# Designing a minibinder for a MarR family regulator

The target is a MarR family transcriptional regulator from Pseudomonadota.

Target sequence: MVSTNMPPYRVSLAGLLLAAREAVMAPIRPCLRDAGVTDQQWRVLRALSDEGALDLGSLAAHALLHPPSATRIIKDMADRGLIQRAVDPANKRRIILQLTEAGEDLVHDASPQIIDVLDSYAADLGTARLAALRRELQALIDIIGKEEARRN

Starting binder sequence: SNEYEDYLDAVDPDTEDGKELIKIIKKLFDIHDKIFENDAEPEDVPIFIEMLREIKDKVAELMDDPENKEDLLEEIEEFIELLELLQ

This is the structural model for those sequences.
């Protein structure tokens, strides 16, 4: 006997992750719009703000971008004067990217509103429940990554 | 890299132009992967730019589908412009 009923998509793992991301981002989008950046551009700014200078591949990975999308986004942000090439003093041949002063200022100016939104999630859900949720999401990511590495 | 695979899927592999176009798109893949996987030296970038210009010209010559052609040429040009900015 075969008993296979997929749950309705919206309550499946994939559906819930999509819906959760949309819910988390919806109150943040007005903050980003006021700052004049897209969600993808914000992720690039945050990657460089959090990690410092990064090469193209590392930047795309930390910003959770597919590399073709990363090309267009990085080029547009450089044209806007938000990011720039840096020289790695340990290896002058390396091409790395960093925030400009304008990029750093944008992150600084936009962050308080976004922090307020994130604080409201912690207040409404509870700090302990939010921390537990983050741990389970990270565990899921880690276990799936192990399976991909094993197949490859 | 997955976006470039979509272009490969749209090419007829049984024609002479299609066979050549597949080789060209795969070369584009290789250059892109070398840059994003940090497998290229900075002094290789001018060489990659010239190769990408040749790839762009060949796509313009060989690709028939006007929508895919326009999209691919734009993506190649954006890649060239990024590399020129980073030189």
């Amino acid at each position: 006997m075969v008993s296979t009923n997929m749950p309705p998509y919206r309550v499946s793992l994939a559906g819930l992750l999509l819906a959760a991301r949309e819910a988390v981002m919806a109150p943040i989008r007005p903050c980003l719009r006021d700052a004049g950046v897209t969600d993808q551009q914000w992720r690039v700014l945050r990657a460089l703000s959090d990690e410092g200078a990064l090469d193209l591949g590392s930047l795309a990975a930390h910003a959770l971008l597919h590399p073709p999308s990363a090309t267009r986004i990085i080029k547009d942000m450089a044209d806007r004067g938000l990011i720039q090439r840096a020289v790695d003093p340990a290896n002058k041949r390396r091409i790395i990217l960093q925030l400009t002063e304008a990029g750093e200022d944008l992150v600084h100016d936009a962050s308080p509103q976004i922090i307020d939104v994130l604080d409201s999630y912690a207040a409404d859900l509870g700090t302990a429940r939010l921390a537990a949720l983050r741990r389970e999401l990270q565990a899921l990511i880690d276990i799936i990554g192990k399976e991909e590495a094993r197949r490859n | 890299s997955n976006e470039y695979e979509d272009y490969l899927d749209a090419v007829d592999p049984d024609t002479e132009d299609g066979k050549e176009l597949i080789k060209i798109i795969k070369k584009l893949f290789d250059i892109h992967d070398k840059i994003f996987e940090n497998d290229a030296e900075p002094e290789d970038v001018p060489i990659f730019i010239e190769m990408l210009r040749e790839i762009k010209d060949k796509v313009a010559e060989l690709m028939d589908d006007p929508e895919n052609k326009e999209d691919l040429l734009e993506e190649i040009e954006e890649f060239i412009e990024l590399l020129e900015l980073l030189q």

All structures and effects on binding described here are computed by a prediction model, and none was measured in a laboratory.

## Aspartate in place of Phe36

Phe36, in the binder's second helix, rests against the target's Leu56, Gly57, Ala60, Pro67 and Thr71. Does aspartate here reduce the binder's affinity?

Yes, predicted affinity falls, and the model cannot place the variant reliably. This patch is largely nonpolar, so a short, charged side chain probably gives up water without finding a partner in return. We keep the starting design.

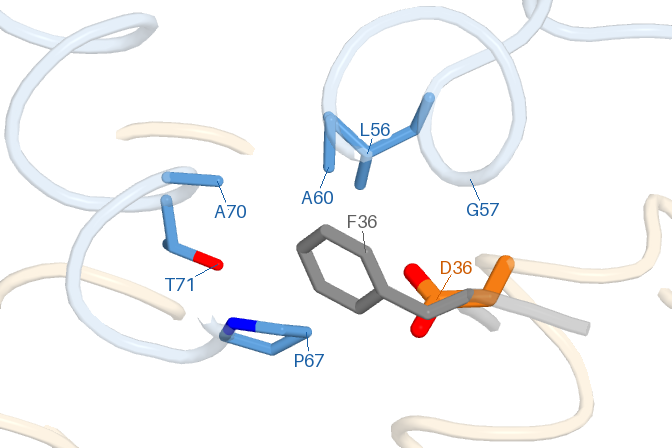
Aspartate (orange) in place of binder Phe36 (gray), with target residues including Leu56, Ala60 and Pro67 in blue. Only one of the repeated predictions is pictured each time, with dashes for its possible hydrogen bonds; some don't hold up in repeat predictions, and the text doesn't count them.

## Tyrosine in place of His32

One turn earlier in that helix, His32 lies against the target's Pro67 and Pro68. Does tyrosine strengthen binding?

Yes, it strengthens predicted binding. Tyr32 touches the same prolines, and binder Phe29 now reaches Pro68, although binder Leu86 loses touch with target Leu56. Aromatic rings stack well on proline, and the larger ring may cover this spot better. This variant becomes the best design so far.

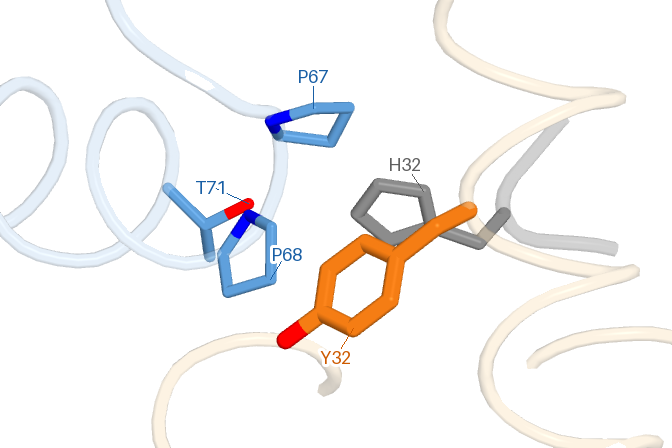
Tyrosine in place of binder His32, beside target Pro67, Pro68 and Thr71.

## Methionine in place of Glu3, leucine in place of Phe36, phenylalanine in place of Glu75

Glu3 and Glu75, in the binder's first and fourth helices, both touch target Pro68. Phe36 now covers target Leu56, Gly57, Ala60, Pro67 and Ala70. What do these three changes do to binding?

They weaken it in the prediction. Met3 and Phe75 still meet Pro68. Leu36 keeps Leu56 and Pro67 and forms a backbone hydrogen bond with Gly57, but misses both alanines. Binder Tyr32 gains hydrogen bonds to the target, while it and Phe29 leave Pro68. Thinner nonpolar coverage may be the cost, though we cannot blame any single change. None is kept.

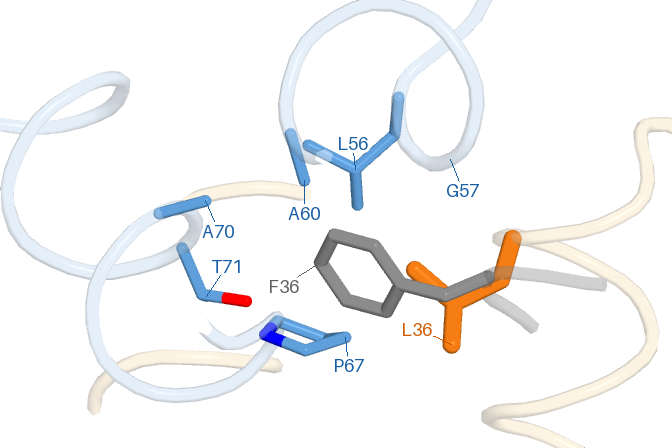
Leucine in place of binder Phe36, near target Leu56, Gly57, Ala60 and Pro67.

## Aspartate in place of Leu82

Leu82, in the binder's fourth helix, sits against target Leu56 and Thr71. How would aspartate change the binder's engagement?

Predicted engagement weakens greatly, and no dependable bound structure emerges. The likely reason is that a charge is pressed against Leu56 where two leucines used to meet. Aspartate also supports helices poorly. Leu82 stays.

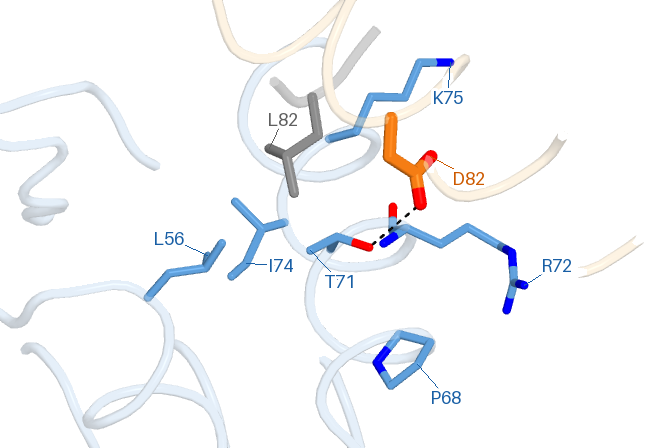
Aspartate in place of binder Leu82, with target Leu56, Thr71, Ile74 and Lys75.

## Tyrosine in place of Phe79

Phe79, on the same face of that helix, touches target Thr71. Is tyrosine tolerated without loss of affinity?

No, the predicted loss is large, and the model is unsure where the binder sits. Tyrosine adds only a hydroxyl, so this site may have little room or little tolerance for a polar group. We keep Phe79.

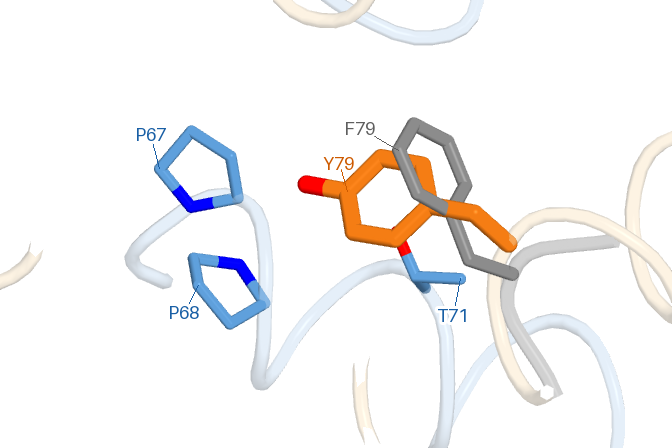
Tyrosine in place of binder Phe79, near target Pro67, Pro68 and Thr71.

## Asparagine in place of Phe36

We return to the binder ring that spans target Leu56, Gly57, Ala60, Pro67 and Ala70. With asparagine here, would the binder lose its grip?

Yes, its predicted grip loosens sharply, leaving its placement uncertain. Asparagine is neutral, so the earlier trouble with aspartate probably goes beyond charge: both are small and polar against a nonpolar surface. Phe36 remains.

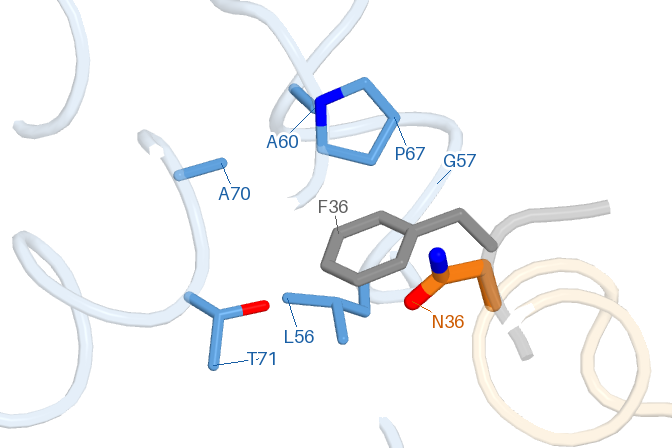
Asparagine in place of binder Phe36, facing target Leu56, Ala60, Pro67 and Ala70.

## Lysine in place of Glu3, alanine in place of Phe29, methionine in place of Phe36

Binder Glu3 and Phe29 both touch target Pro68, while Phe36 covers the patch around target Leu56. Do these changes reduce affinity?

No, predicted affinity is about the same. Lys3 touches Pro68 and hydrogen bonds to its backbone, Ala29 has no lasting contact, and Met36 reaches only Leu56. Binder Tyr32 leaves the prolines, while binder Pro42 gains target Arg85 and Ile95. Gains may offset losses, and methionine at least keeps position 36 nonpolar. With no clear advantage, the variant is set aside.

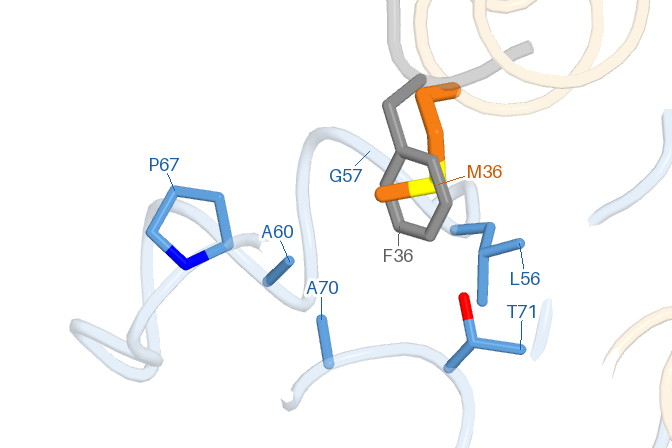
Methionine in place of binder Phe36, shown with target Leu56, Gly57, Ala60 and Pro67.

## Glutamine in place of Glu41

Glu41 lies in the loop after the binder's second helix and makes no persistent contact with the target. Does glutamine strengthen binding?

No, predicted binding stays about the same. Gln41 also stays clear of the target, which suggests that this charge matters little in the present design. Glu41 is retained.

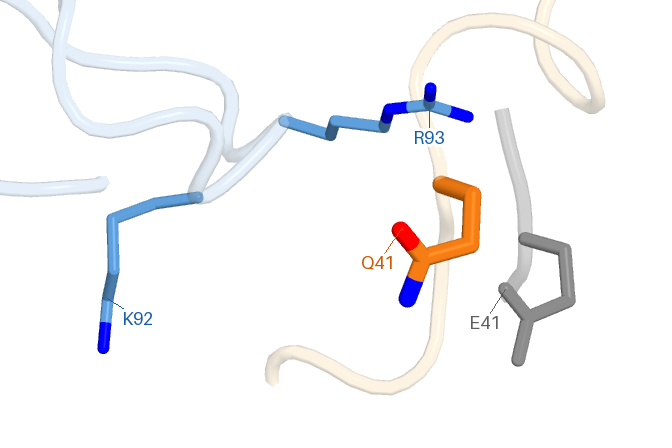
Glutamine in place of binder Glu41, near target Lys92 and Arg93.

## Phenylalanine in place of Leu85

Near the end of the binder's fourth helix, Leu85 only grazes target Ala78. What does phenylalanine do to binding?

It strengthens predicted binding. Phe85 settles against Ala78 and extends to Gln84 on a target strand, although binder Asn38 loses a hydrogen bond to target Asp55. The larger ring seems to span a gap between helix and strand that leucine leaves open. This is now the best design so far.

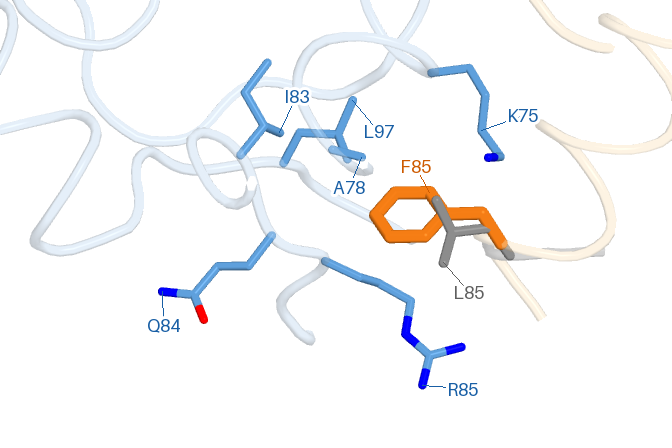
Phenylalanine in place of binder Leu85, with target Ala78, Ile83, Gln84 and Leu97.

## Isoleucine in place of Ser1, histidine in place of Phe79, isoleucine in place of Phe85

The binder's Ser1 brushes target His66, its Phe79 touches Thr71, and its Phe85 meets Ala78 and Gln84. How would these changes alter engagement?

They greatly weaken modelled engagement. Ile1 makes no lasting contact. His79 touches Thr71 and hydrogen bonds to it, while Ile85 meets Lys75 and Ala78 but misses Gln84. Binder Tyr32 also loses both prolines. A polar ring at 79 and a shorter reach at 85 could each contribute, but this variant cannot separate them. All three changes are dropped.

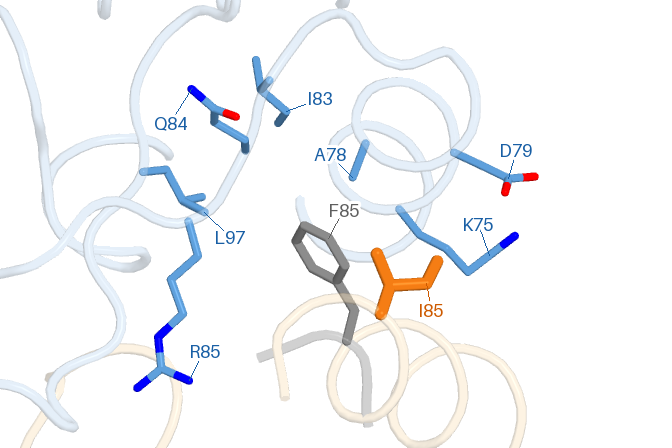
Isoleucine in place of binder Phe85, near target Lys75, Ala78 and Gln84.

## Glutamine in place of Glu5

Glu5, in the binder's first helix, has no regular contact with the target. Is glutamine tolerated without loss of affinity?

Yes, predicted affinity is essentially unchanged. Gln5 is also away from the interface, so the lost charge probably has little to act on. The best design so far keeps Glu5.

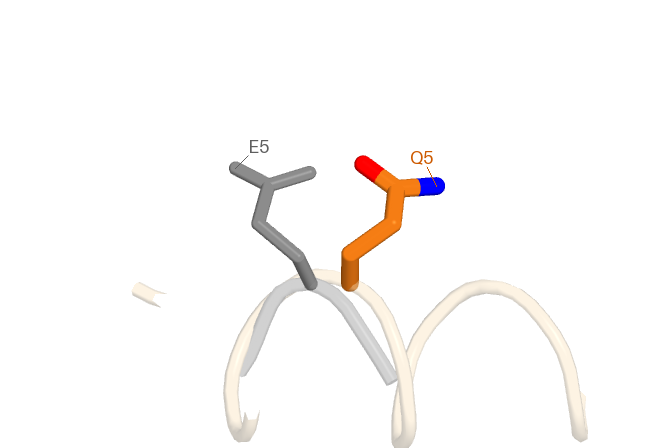
Glutamine in place of binder Glu5, with no target residue close enough to be drawn.

## Leucine in place of Ile31, serine in place of Asp39, proline in place of Ala40

Ile31 belongs to the binder's second helix, and Asp39 and Ala40 to the following loop. None holds a contact with the target. Would this variant lose its grip?

No, its predicted grip tightens greatly. Ser39 nestles against target Asp55 and hydrogen bonds to it and to the backbone of Leu56 and Gly57. Pro40 grazes target Ile95, while Leu31 stays off the target. Elsewhere, binder Pro42 gains Ile95 and Phe85 gains Ile83 and Leu97, though binder Glu75 and Gln87 lose contacts.

Serine may remove repulsion between two aspartates, and proline may stiffen the loop, but neither is tested alone. All three changes enter the best design so far.

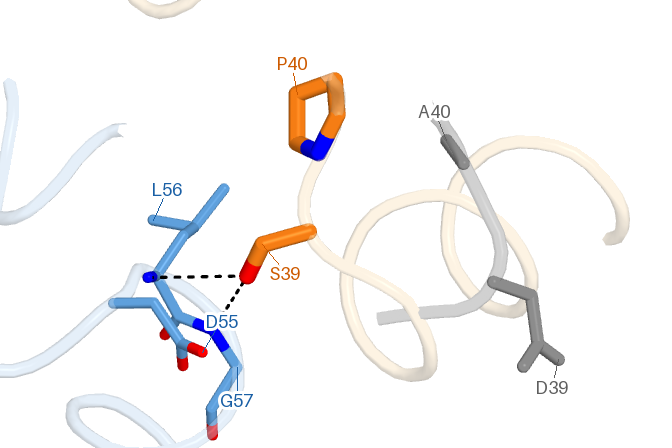
Serine and proline in place of binder Asp39 and Ala40, by target Asp55, Leu56 and Gly57, with the old binder laid onto the new pose.

## Leucine in place of Phe85

Binder Phe85 now contacts target Ala78, Ile83, Gln84 and Leu97. Does going back to leucine reduce affinity?

Yes, predicted affinity drops. Leu85 only skims target Ala78 and Arg85, and binder Ser39 loses its hydrogen bonds to the target backbone. Phenylalanine has now outdone leucine in two backgrounds, supporting the idea that this site rewards a broad ring. Phe85 stays.

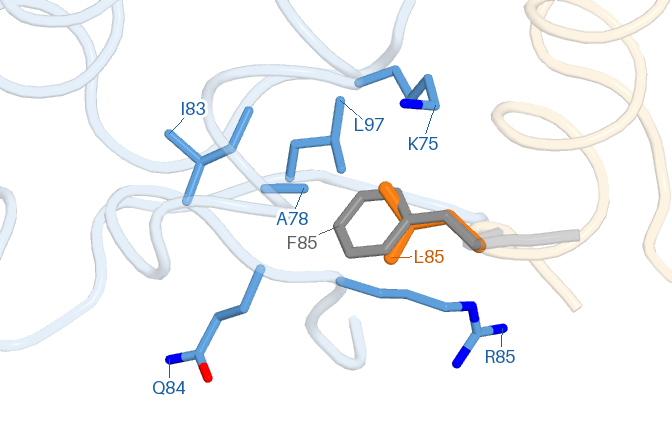
Leucine in place of binder Phe85, with target Ala78, Ile83, Arg85 and Leu97.

## Tryptophan in place of Leu86

Binder Leu86 rests on target Ile95 and forms a backbone hydrogen bond with target Arg85. Does tryptophan strengthen binding?

No, predicted binding gets much weaker. Trp86 keeps those contacts and adds target Leu56. However, binder Ser39 loses its close fit against Asp55 and its bonds to Leu56 and Gly57, bonding to the Ile95 backbone instead. The bulky ring may be pushing that loop out of position. We keep Leu86.

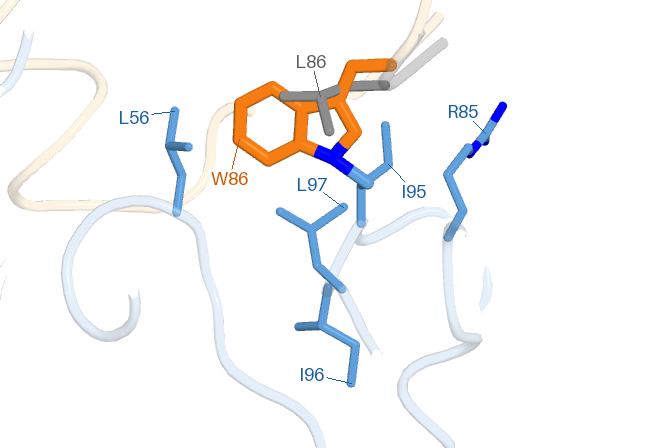
Tryptophan in place of binder Leu86, near target Leu56, Arg85 and Ile95.

## Alanine in place of Glu20, leucine in place of Tyr32, glutamate in place of Phe85

Glu20, in the binder's second helix, stays off the target. Tyr32 covers target Pro67 and Pro68, and Phe85 meets target Ala78, Ile83, Gln84 and Leu97. What do these changes do to binding?

They weaken predicted binding severely, and the model finds no trustworthy complex. Losing both rings while putting a charge on a mostly nonpolar site is a plausible cause, although each change's share is unknown. The variant is discarded.

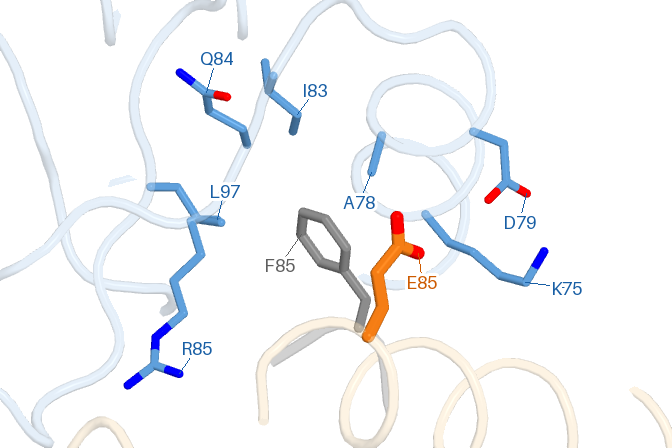
Glutamate in place of binder Phe85, shown with target Ala78, Ile83, Gln84 and Leu97.

## Glutamate in place of Leu86

Consider again binder Leu86, with its side chain on target Ile95 and its backbone bond to target Arg85. How would glutamate change engagement?

Predicted engagement becomes far weaker, with no reliable placement of the binder. The nearby arginine apparently cannot make up for a charge beside Ile95. Together with tryptophan, this suggests that the site needs a nonpolar side chain of moderate size. Leu86 remains.

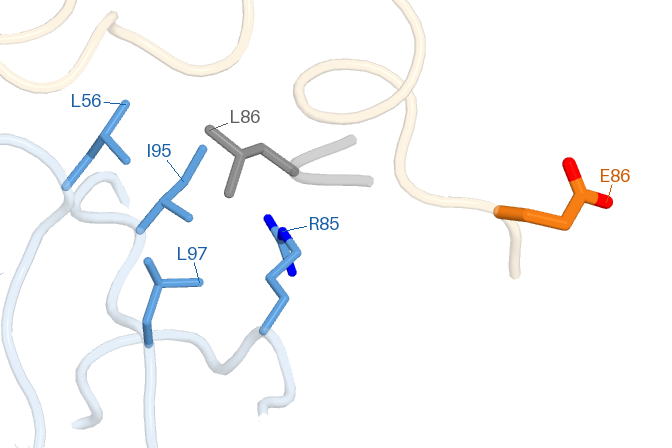
Glutamate in place of binder Leu86, near target Leu56, Arg85 and Ile95, with the variant laid onto the earlier design's pose.

## The final design

The best design overall carries Leu31, Tyr32, Ser39, Pro40 and Phe85. It is predicted to bind far better than the starting design, and its interface is modelled with confidence.

Final binder sequence: SNEYEDYLDAVDPDTEDGKELIKIIKKLFDLYDKIFENSPEPEDVPIFIEMLREIKDKVAELMDDPENKEDLLEEIEEFIELLEFLQ

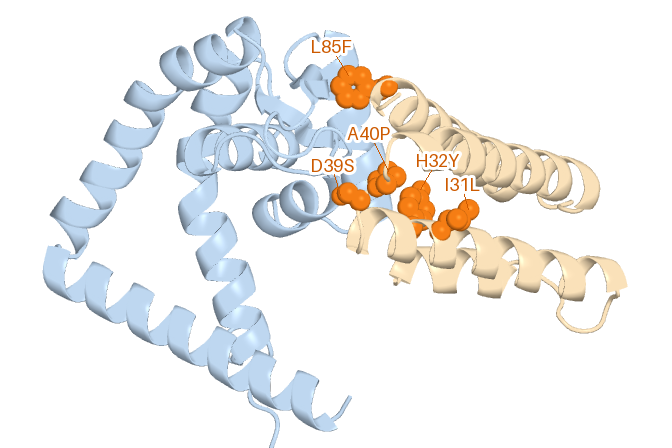
The whole final complex, with the target pale blue, the binder pale orange and side chains that differ from the start as orange spheres.

## What this target wants from a binder

The predictions favor nonpolar side chains matched in size to each site. On the binder's second helix, that means tyrosine at 32 over target Pro67 and Pro68, and phenylalanine at 36 over Leu56, Ala60, Pro67 and Ala70. Methionine at 36 holds level, but is tested only alongside other changes.

On the fourth helix, they favor Phe79 against target Thr71, Leu82 against Leu56, Thr71 and Ile74, Phe85 reaching from Ala78 to Ile83 and Leu97, and Leu86 on Ile95.

In the binder's loop, they favor Ser39 hydrogen bonding around target Asp55, introduced together with Pro40 and Leu31. Binder Glu41 and Glu43 form salt bridges with target Arg93 in the final model, though their value there is untested.

The predictions argue against acidic residues at binder positions 36, 82 and 86, asparagine at 36, an added hydroxyl at 79, shrinking 85 to leucine and enlarging 86 to tryptophan. An extra contact appears worthwhile only when the rest of the interface stays well seated.